Scientist: The site has just one aromatic residue, a tyrosine set among leucines and charged side chains. It belongs to a four helix bundle protein from Chloroflexota, and the binder is a 63-residue minibinder.

Target sequence: MPYERLEDLRVYQTAIEIADAIWDETIHWKFFEKDTLGKQLVRAADSISANIAESYGRTGTKDVVHFLIYARGSLYETKDHLEKALRRKLVSPDRGIAILKRLAELAPALNAYITAKRKILRQRPTT

Starting design: QDDDEDDDDEFEEEFLKFLLRLAARLFAESSSSSMSGGGGSDNVRIIKKILKLMLEILRRRSR

The two are predicted to dock like this:
């Protein structure tokens, strides 16, 4: 009866891939851009997977949903910072759209995962 | 009303707005600025990718 490992969880894998793509873009920015927008973008992107991992460690509690909602918040923040990077021409349109597409795929998948976890929590008796 | 459904609609709407603005910028750059070696022709390809992605999002919302 093996359970699904965190590294095999699809939303976690996608979040890691997004964070790695953002790292690969930002690591080559000039100092000012790295020290301002780059820091915030990398931190937000890394927080998506970090919050999914935190939720995974709290399986069986309502904290699961809490941390998944935090992961969703980090996804919105990542999108916002990436859009700024695109407007400021720090990321090529081709690479930026590829990352935005992955974010657009992750958002509904993460929401579906949240919904599934809420359904499980509602079905549990609270005695 | 489920908060998760509202969040999906809001995210998708903001994303569609950004994609449209990016496509418009790329179109303006490709039609008015000097050419670049391979950069300008890529804008049309990228605009097509953006439009296709927007259509995919819109089809999902209609379900």
């Amino acid at each position: 009866m093996p359970y699904e490992r965190l590294e095999d969880l699809r939303v976690y894998q996608t979040a890691i891939e997004i964070a790695d793509a953002i790292w690969d873009e930002t690591i080559h920015w000039k100092f000012f851009e790295k020290d301002t927008l780059g820091k915030q973008l990398v931190r937000a992107a890394d927080s998506i997977s970090a919050n999914i991992a935190e939720s995974y460690g709290r399986t069986g509690t309502k904290d699961v949903v809490h941390f998944l909602i935090y992961a969703r918040g980090s996804l919105y923040e990542t999108k916002d910072h990436l859009e700024k990077a695109l407007r400021r021409k720090l990321v090529s349109p081709d690479r930026g759209i590829a990352i935005l597409k992955r974010l657009a795929e992750l958002a509904p998948a993460l929401n579906a995962y949240i919904t599934a976890k809420r359904k499980i929590l509602r079905q549990r008796p609270t005695t | 009303q489920d908060d998760d459904e509202d969040d999906d609609d809001e995210f998708e709407e903001e994303f569609l707005k950004f994609l449209l603005r990016l496509a418009a910028r790329l179109f303006a750059e490709s039609s008015s600025s000097s050419m670049s070696g391979g950069g300008g022709s890529d804008n049309v390809r990228i605009i097509k990718k953006i439009l296709k992605l927007m259509l995919e999002i819109l089809r999902r919302r209609s379900r």

How do they fit together?

Colleague: That tyrosine is the target's Y76, and the binder's F11 rests against it. The binder's first helix runs from the target's R72 and R118, past L100 and L86, to K89. Its second helix covers the target's P93, D94, I97 and K101. All structures and changes in binding here are computed predictions, not measurements.

Scientist: The first step is D7V+I46H. The binder's D7 forms a salt bridge with the target's R72 and a backbone hydrogen bond to Y76, while its I46 lies against P93 and D94. What happens?

Colleague: In silico it ties with the starting design, which remains the baseline. V7 trades the salt bridge for packing against R72 and Y76 and keeps the backbone bond. H46 retains the old contacts and adds a hydrogen bond to D94. The binder's D4 loses its bond to the target's T115. Gains and losses may cancel.

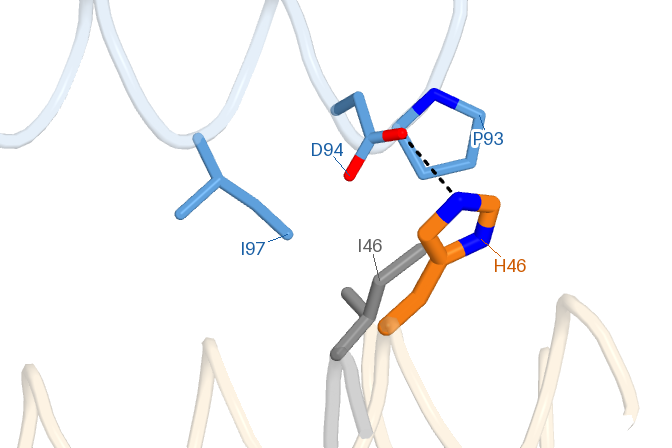
I46H is shown with the old side chain in gray, the new one in orange and the target's P93, D94 and I97 in blue. These views use one predicted model apiece and draw its polar contacts as dashes; the text counts only contacts that most of the models share.

Scientist: And N43F? The binder's N43, in the second helix, has no lasting contact with the target.

Colleague: Predicted binding is about the same. The phenylalanine finds no partner either, so its ring presumably has nothing to bury itself against. D4's bond to T115 drops out again.

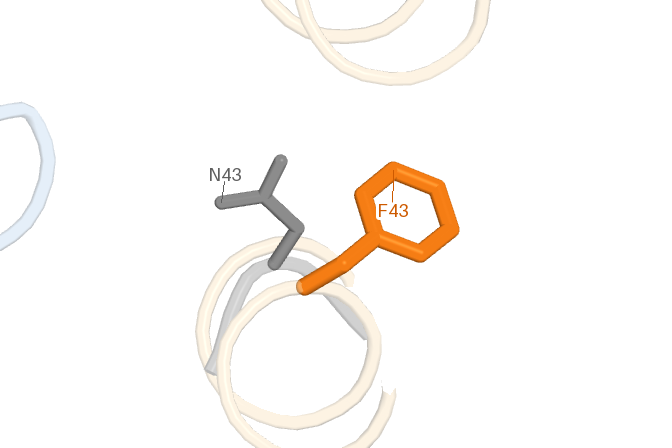
N43F is shown, with no target residue near enough to draw.

Scientist: D2S+I46T pairs a loop residue that makes no steady contact with the isoleucine over the target's P93 and D94.

Colleague: That draws level in silico. S2 stays clear of the target, T46 touches only P93, and the D4 bond to T115 is absent. Packing against D94 from this position seems dispensable.

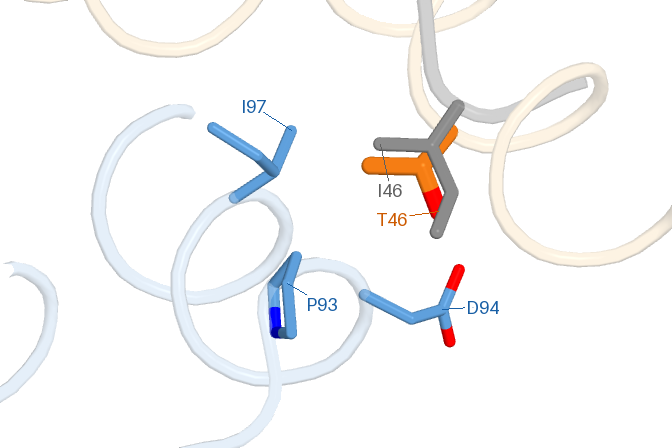
I46T appears beside the target's P93, D94 and I97.

Scientist: What about E14M+I46V? The binder's E14, in the first helix, only grazes the target's K79, and I46 is on P93 and D94.

Colleague: It neither outperforms nor underperforms in silico. M14 lies against Y76 and K79, and V46 adds I97 to its neighbours. The contacts don't explain why the extra packing brings no gain.

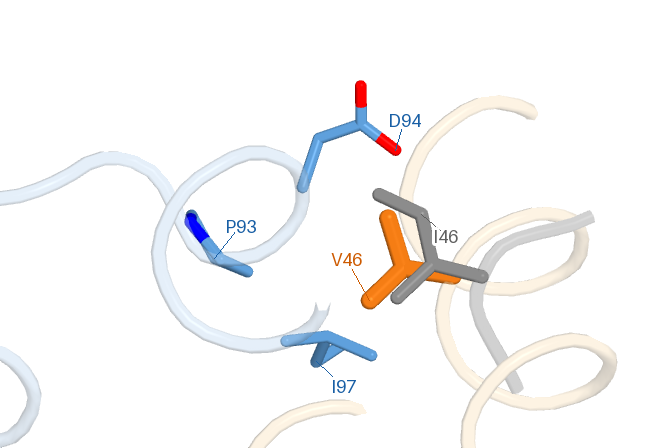
I46V is drawn with the target's P93, D94 and I97.

Scientist: Next is K49R. The binder's lysine forms a salt bridge with the target's D94.

Colleague: The prediction hardly moves. Arginine keeps the bridge, hydrogen bonds to D94's backbone and touches I97. Elsewhere, the binder's I57 meets A104, its E56 approaches the like-charged E105, and D4 lets go of T115. Either positive side chain appears to serve.

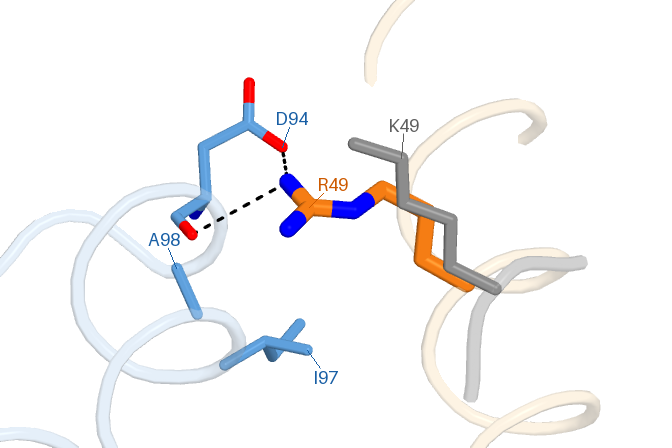
K49R is shown near the target's D94, I97 and A98.

Scientist: Back in the first helix, the binder's D8 packs against the target's N111 and hydrogen bonds to it. How does D8N fare?

Colleague: It matches the baseline in silico. Asparagine gives up N111 and rests against P108, which looks like an even exchange.

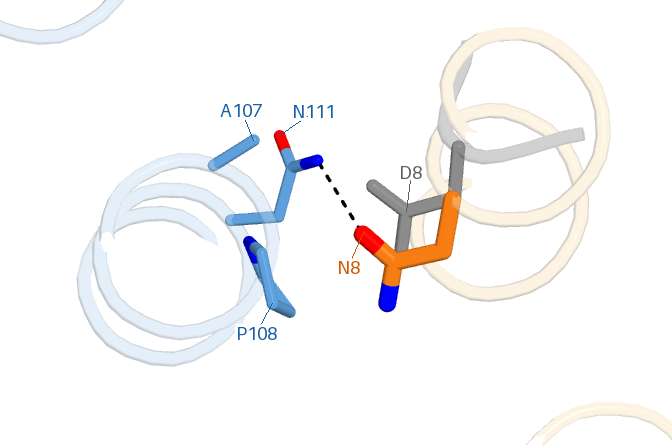
D8N appears with the target's A107, P108 and N111.

Scientist: Then comes E14Q+L22K. E14 brushes the target's K79, and the binder's L22 sits against I97.

Colleague: The pair underperforms in silico and is set aside. The predicted pose is too uncertain to give contacts. Putting a charge beside the hydrophobic I97 could be costly, but neither mutation is isolated.

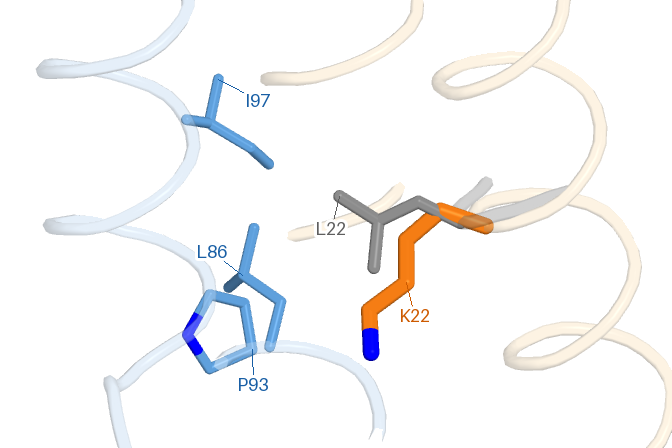
L22K is drawn with the target's L86, P93 and I97.

Scientist: What does D8S do, replacing the aspartate bonded to the target's N111?

Colleague: Nothing appreciable, according to the prediction. Serine only skims Y76 and N111, and D4's bond to T115 disappears. Aspartate's hold on N111 apparently contributes little overall.

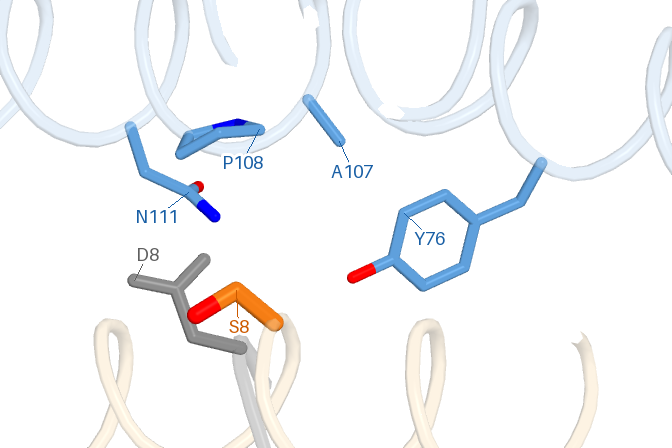
D8S is shown among the target's Y76, A107, P108 and N111.

Scientist: L22F+I46F puts rings into both helices, where L22 touches the target's I97 and I46 touches P93 and D94.

Colleague: The result is a tie in silico. F22 leaves I97 for L86, while F46 keeps the isoleucine's partners. Position 22 may simply be swapping one hydrophobic contact for another, and position 46 seems to accept many shapes.

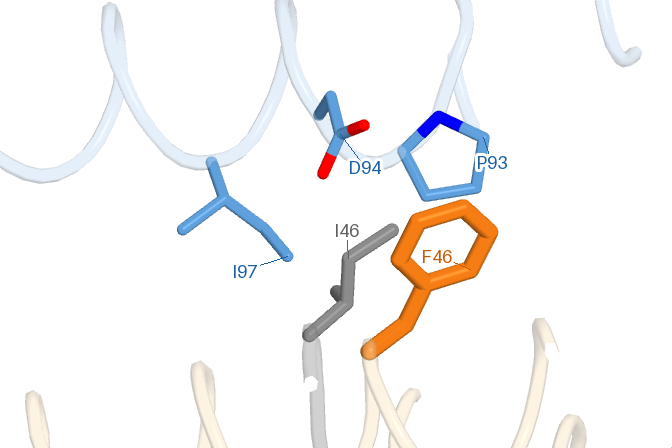
I46F appears beside the target's P93, D94 and I97.

Scientist: How about D8Q? Again the starting point is aspartate, packed against and bonded to the target's N111.

Colleague: This one outperforms in silico and becomes the baseline. Glutamine keeps both interactions with N111 and also rests against P108. Its extra methylene probably lets it span both residues, where aspartate and asparagine each manage one and serine falls short. The binder's I57 also meets A104, and E56 nears E105, but those shifts accompany K49R without a gain.

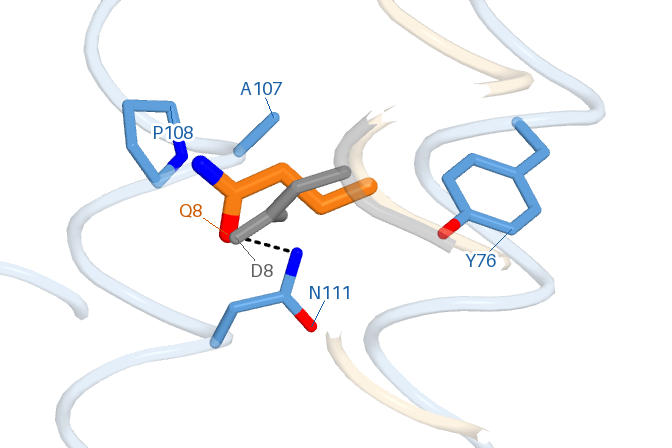
D8Q is drawn with the target's Y76, A107, P108 and N111.

Scientist: With Q8 in place, the next step is R45K. The binder's R45 makes a salt bridge with the target's D94.

Colleague: Computed binding stays level, so arginine remains. The lysine makes no steady contact. Perhaps this bridge matters little because the binder's K49 also pairs with D94.

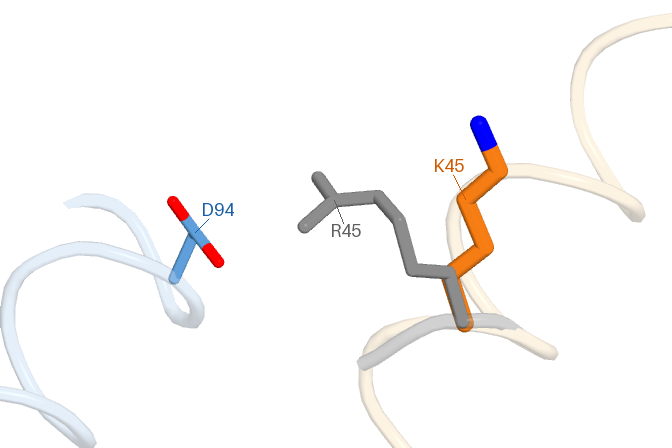
R45K is shown with the target's D94.

Scientist: And Q8H, where glutamine spans the target's P108 and N111?

Colleague: Histidine underperforms in silico. It leaves P108 and hardly reaches N111. The binder's R25 gains a bond to the backbone of R87, and E56 moves away from E105, without making up the loss. A rigid ring likely cannot follow glutamine's path, though serine also makes little contact here and does no worse than aspartate.

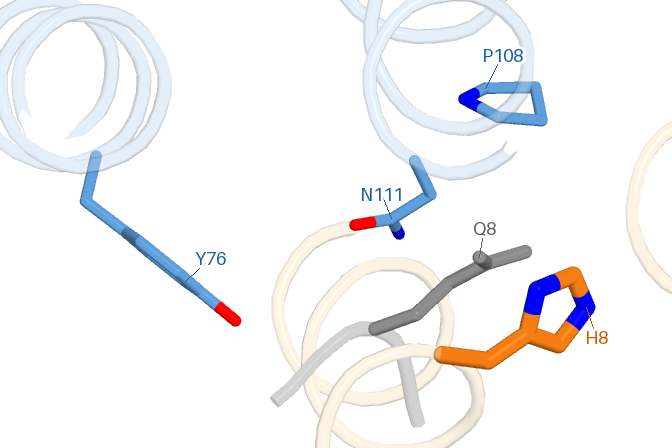
Q8H appears near the target's Y76, P108 and N111.

Scientist: Now E14S, on its own. The glutamate has only a glancing contact with the target's K79.

Colleague: It outperforms the baseline in silico, and S14 is carried forward with Q8. Serine hydrogen bonds to K79. Glutamate looks like the natural partner for a lysine, yet it forms no steady salt bridge here. A short hydroxyl side chain may be better placed and give up less flexibility on binding.

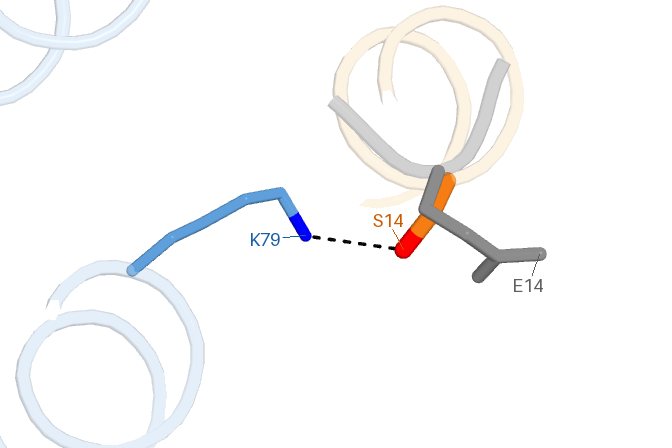
E14S is drawn with the target's K79.

Scientist: What about F18Y? The binder's F18 nestles among the target's E83, L86, R87 and L100.

Colleague: It underperforms by a wide margin in silico. The ring keeps E83, L86 and L100 but loses R87. Elsewhere on the binder, F11 comes off K79, L26 comes off P93, and R25 loses a bond to the backbone of L86. The added hydroxyl plausibly does not fit, nudging the whole helix out of position.

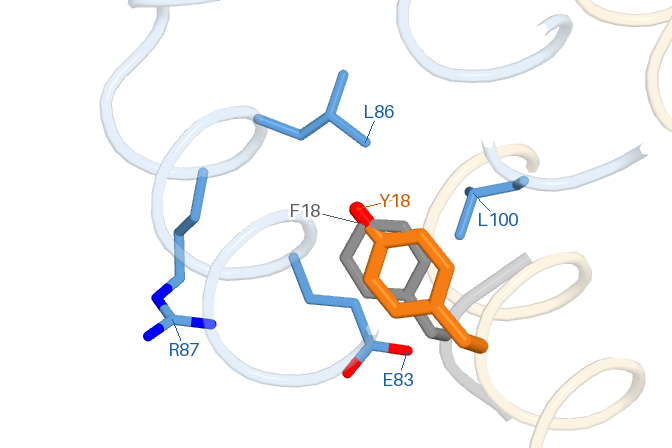
F18Y is shown among the target's E83, L86, R87 and L100.

Scientist: F15L+L22Y changes the residues a helical turn to either side of F18. F15 lies against the target's K79, L100 and A104, and L22 against I97.

Colleague: Together they outperform in silico, and both join the baseline. L15 keeps K79 and L100 but releases A104. Y22 covers L86, P93 and I97. The binder's D7 now packs against R72, L26 leaves P93, and R25 moves its backbone bond from L86 to R87, nearing the like-charged K89. Tyrosine's wider coverage may help, since F22 reaches only L86, or the smaller L15 may let the helix settle. The credit belongs to the pair.

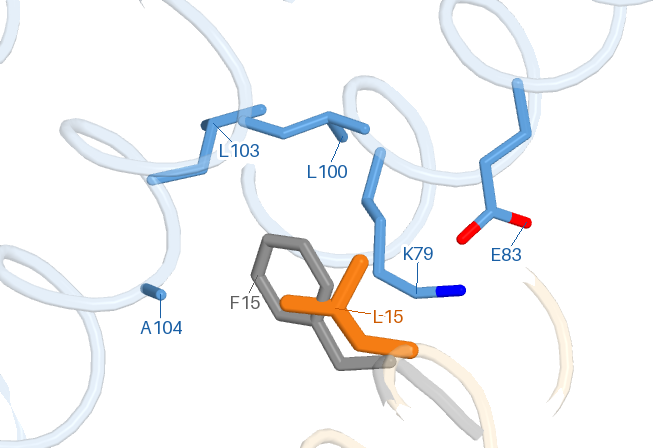
F15L appears with the target's K79, E83, L100, L103 and A104.

Scientist: Next, E29Q+L53N. The binder's E29 forms a salt bridge with the target's K89, and L53 leans on K101.

Colleague: In silico that underperforms heavily. Q29 has no steady partner, and N53 only skims I97 and K101. Y22 also slips off I97, and R25 moves away from R87 and K89. Losing the charge pair, losing the leucine's nonpolar surface, or both could be responsible.

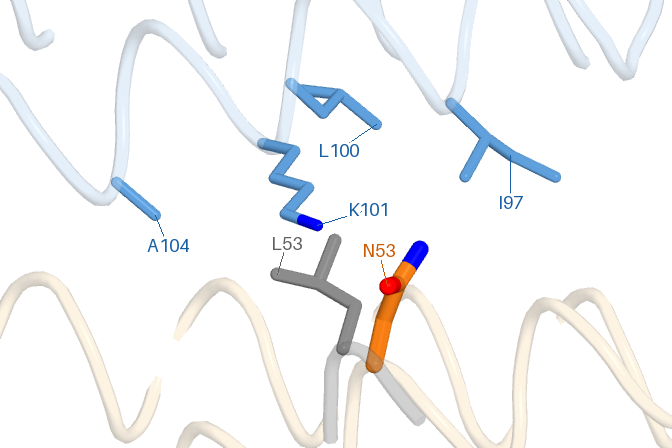
L53N is drawn with the target's I97, L100, K101 and A104.

Scientist: And Q8R+I50E? Q8 touches the target's P108 and bonds to N111, while the binder's I50 packs against I97.

Colleague: The combination underperforms the baseline badly in silico. R8 merely brushes Y76 and N111. E50 still touches I97, but Y22 no longer does. F11 gains a backbone bond to Y76, and R25 withdraws from K89. A carboxylate against I97 is probably unfavorable, and glutamine's contacts are gone too, so the blame cannot be divided.

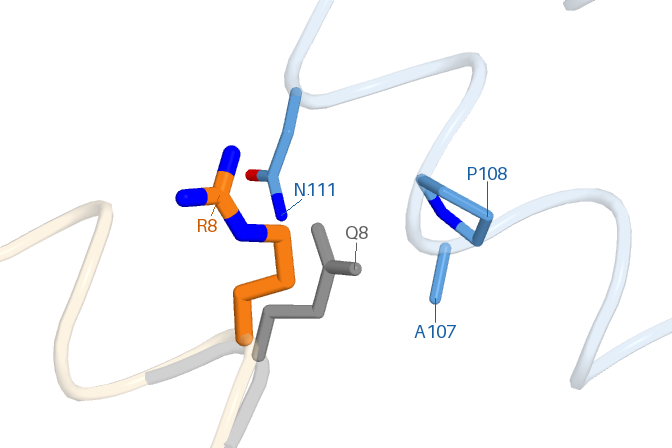
Q8R is shown near the target's A107, P108 and N111.

Scientist: Which design is best overall?

Colleague: The one carrying D8Q+E14S+F15L+L22Y. It far outperforms the starting design in silico, and its interface is predicted with confidence.

Final design: QDDDEDDQDEFEESLLKFLLRYAARLFAESSSSSMSGGGGSDNVRIIKKILKLMLEILRRRSR

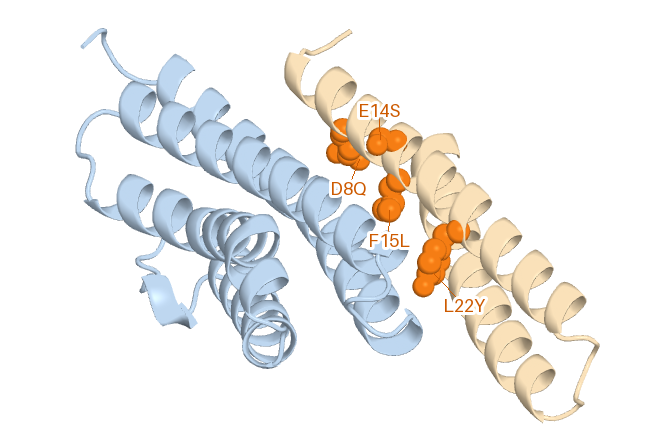
The whole final complex is shown with the target in pale blue, the binder in pale orange and the side chains that differ from the start as orange spheres.

Scientist: So what does this target want from a binder?

Colleague: The predictions favor a mostly hydrophobic stripe along the binder's first helix. F11 lies against the target's L75, Y76, K79, L103 and A107, and F18 against E83, L86, R87 and L100. Leucine at 15 and tyrosine at 22, favored as a pair, extend the stripe to P93 and I97. Beside it, the preference is for neutral polar residues of suitable length: glutamine at 8 for P108 and N111, and serine at 14 for K79.

In the second helix, I50 and L53 offer nonpolar surfaces to the target's I97 and K101. Around the rim, the binder's D4 and D7 pair with R72, D4 also with R118, E29 with K89, E56 with K101, and R45 and K49 with D94. Positions 43 and 46 look tolerant, and 45 and 49 accept either lysine or arginine.

The predictions argue against tyrosine at 18 and histidine at 8. Less certainly, because these mutations come in pairs, they also disfavor charges at 22 or 50 beside I97, arginine at 8, and giving up E29 together with L53.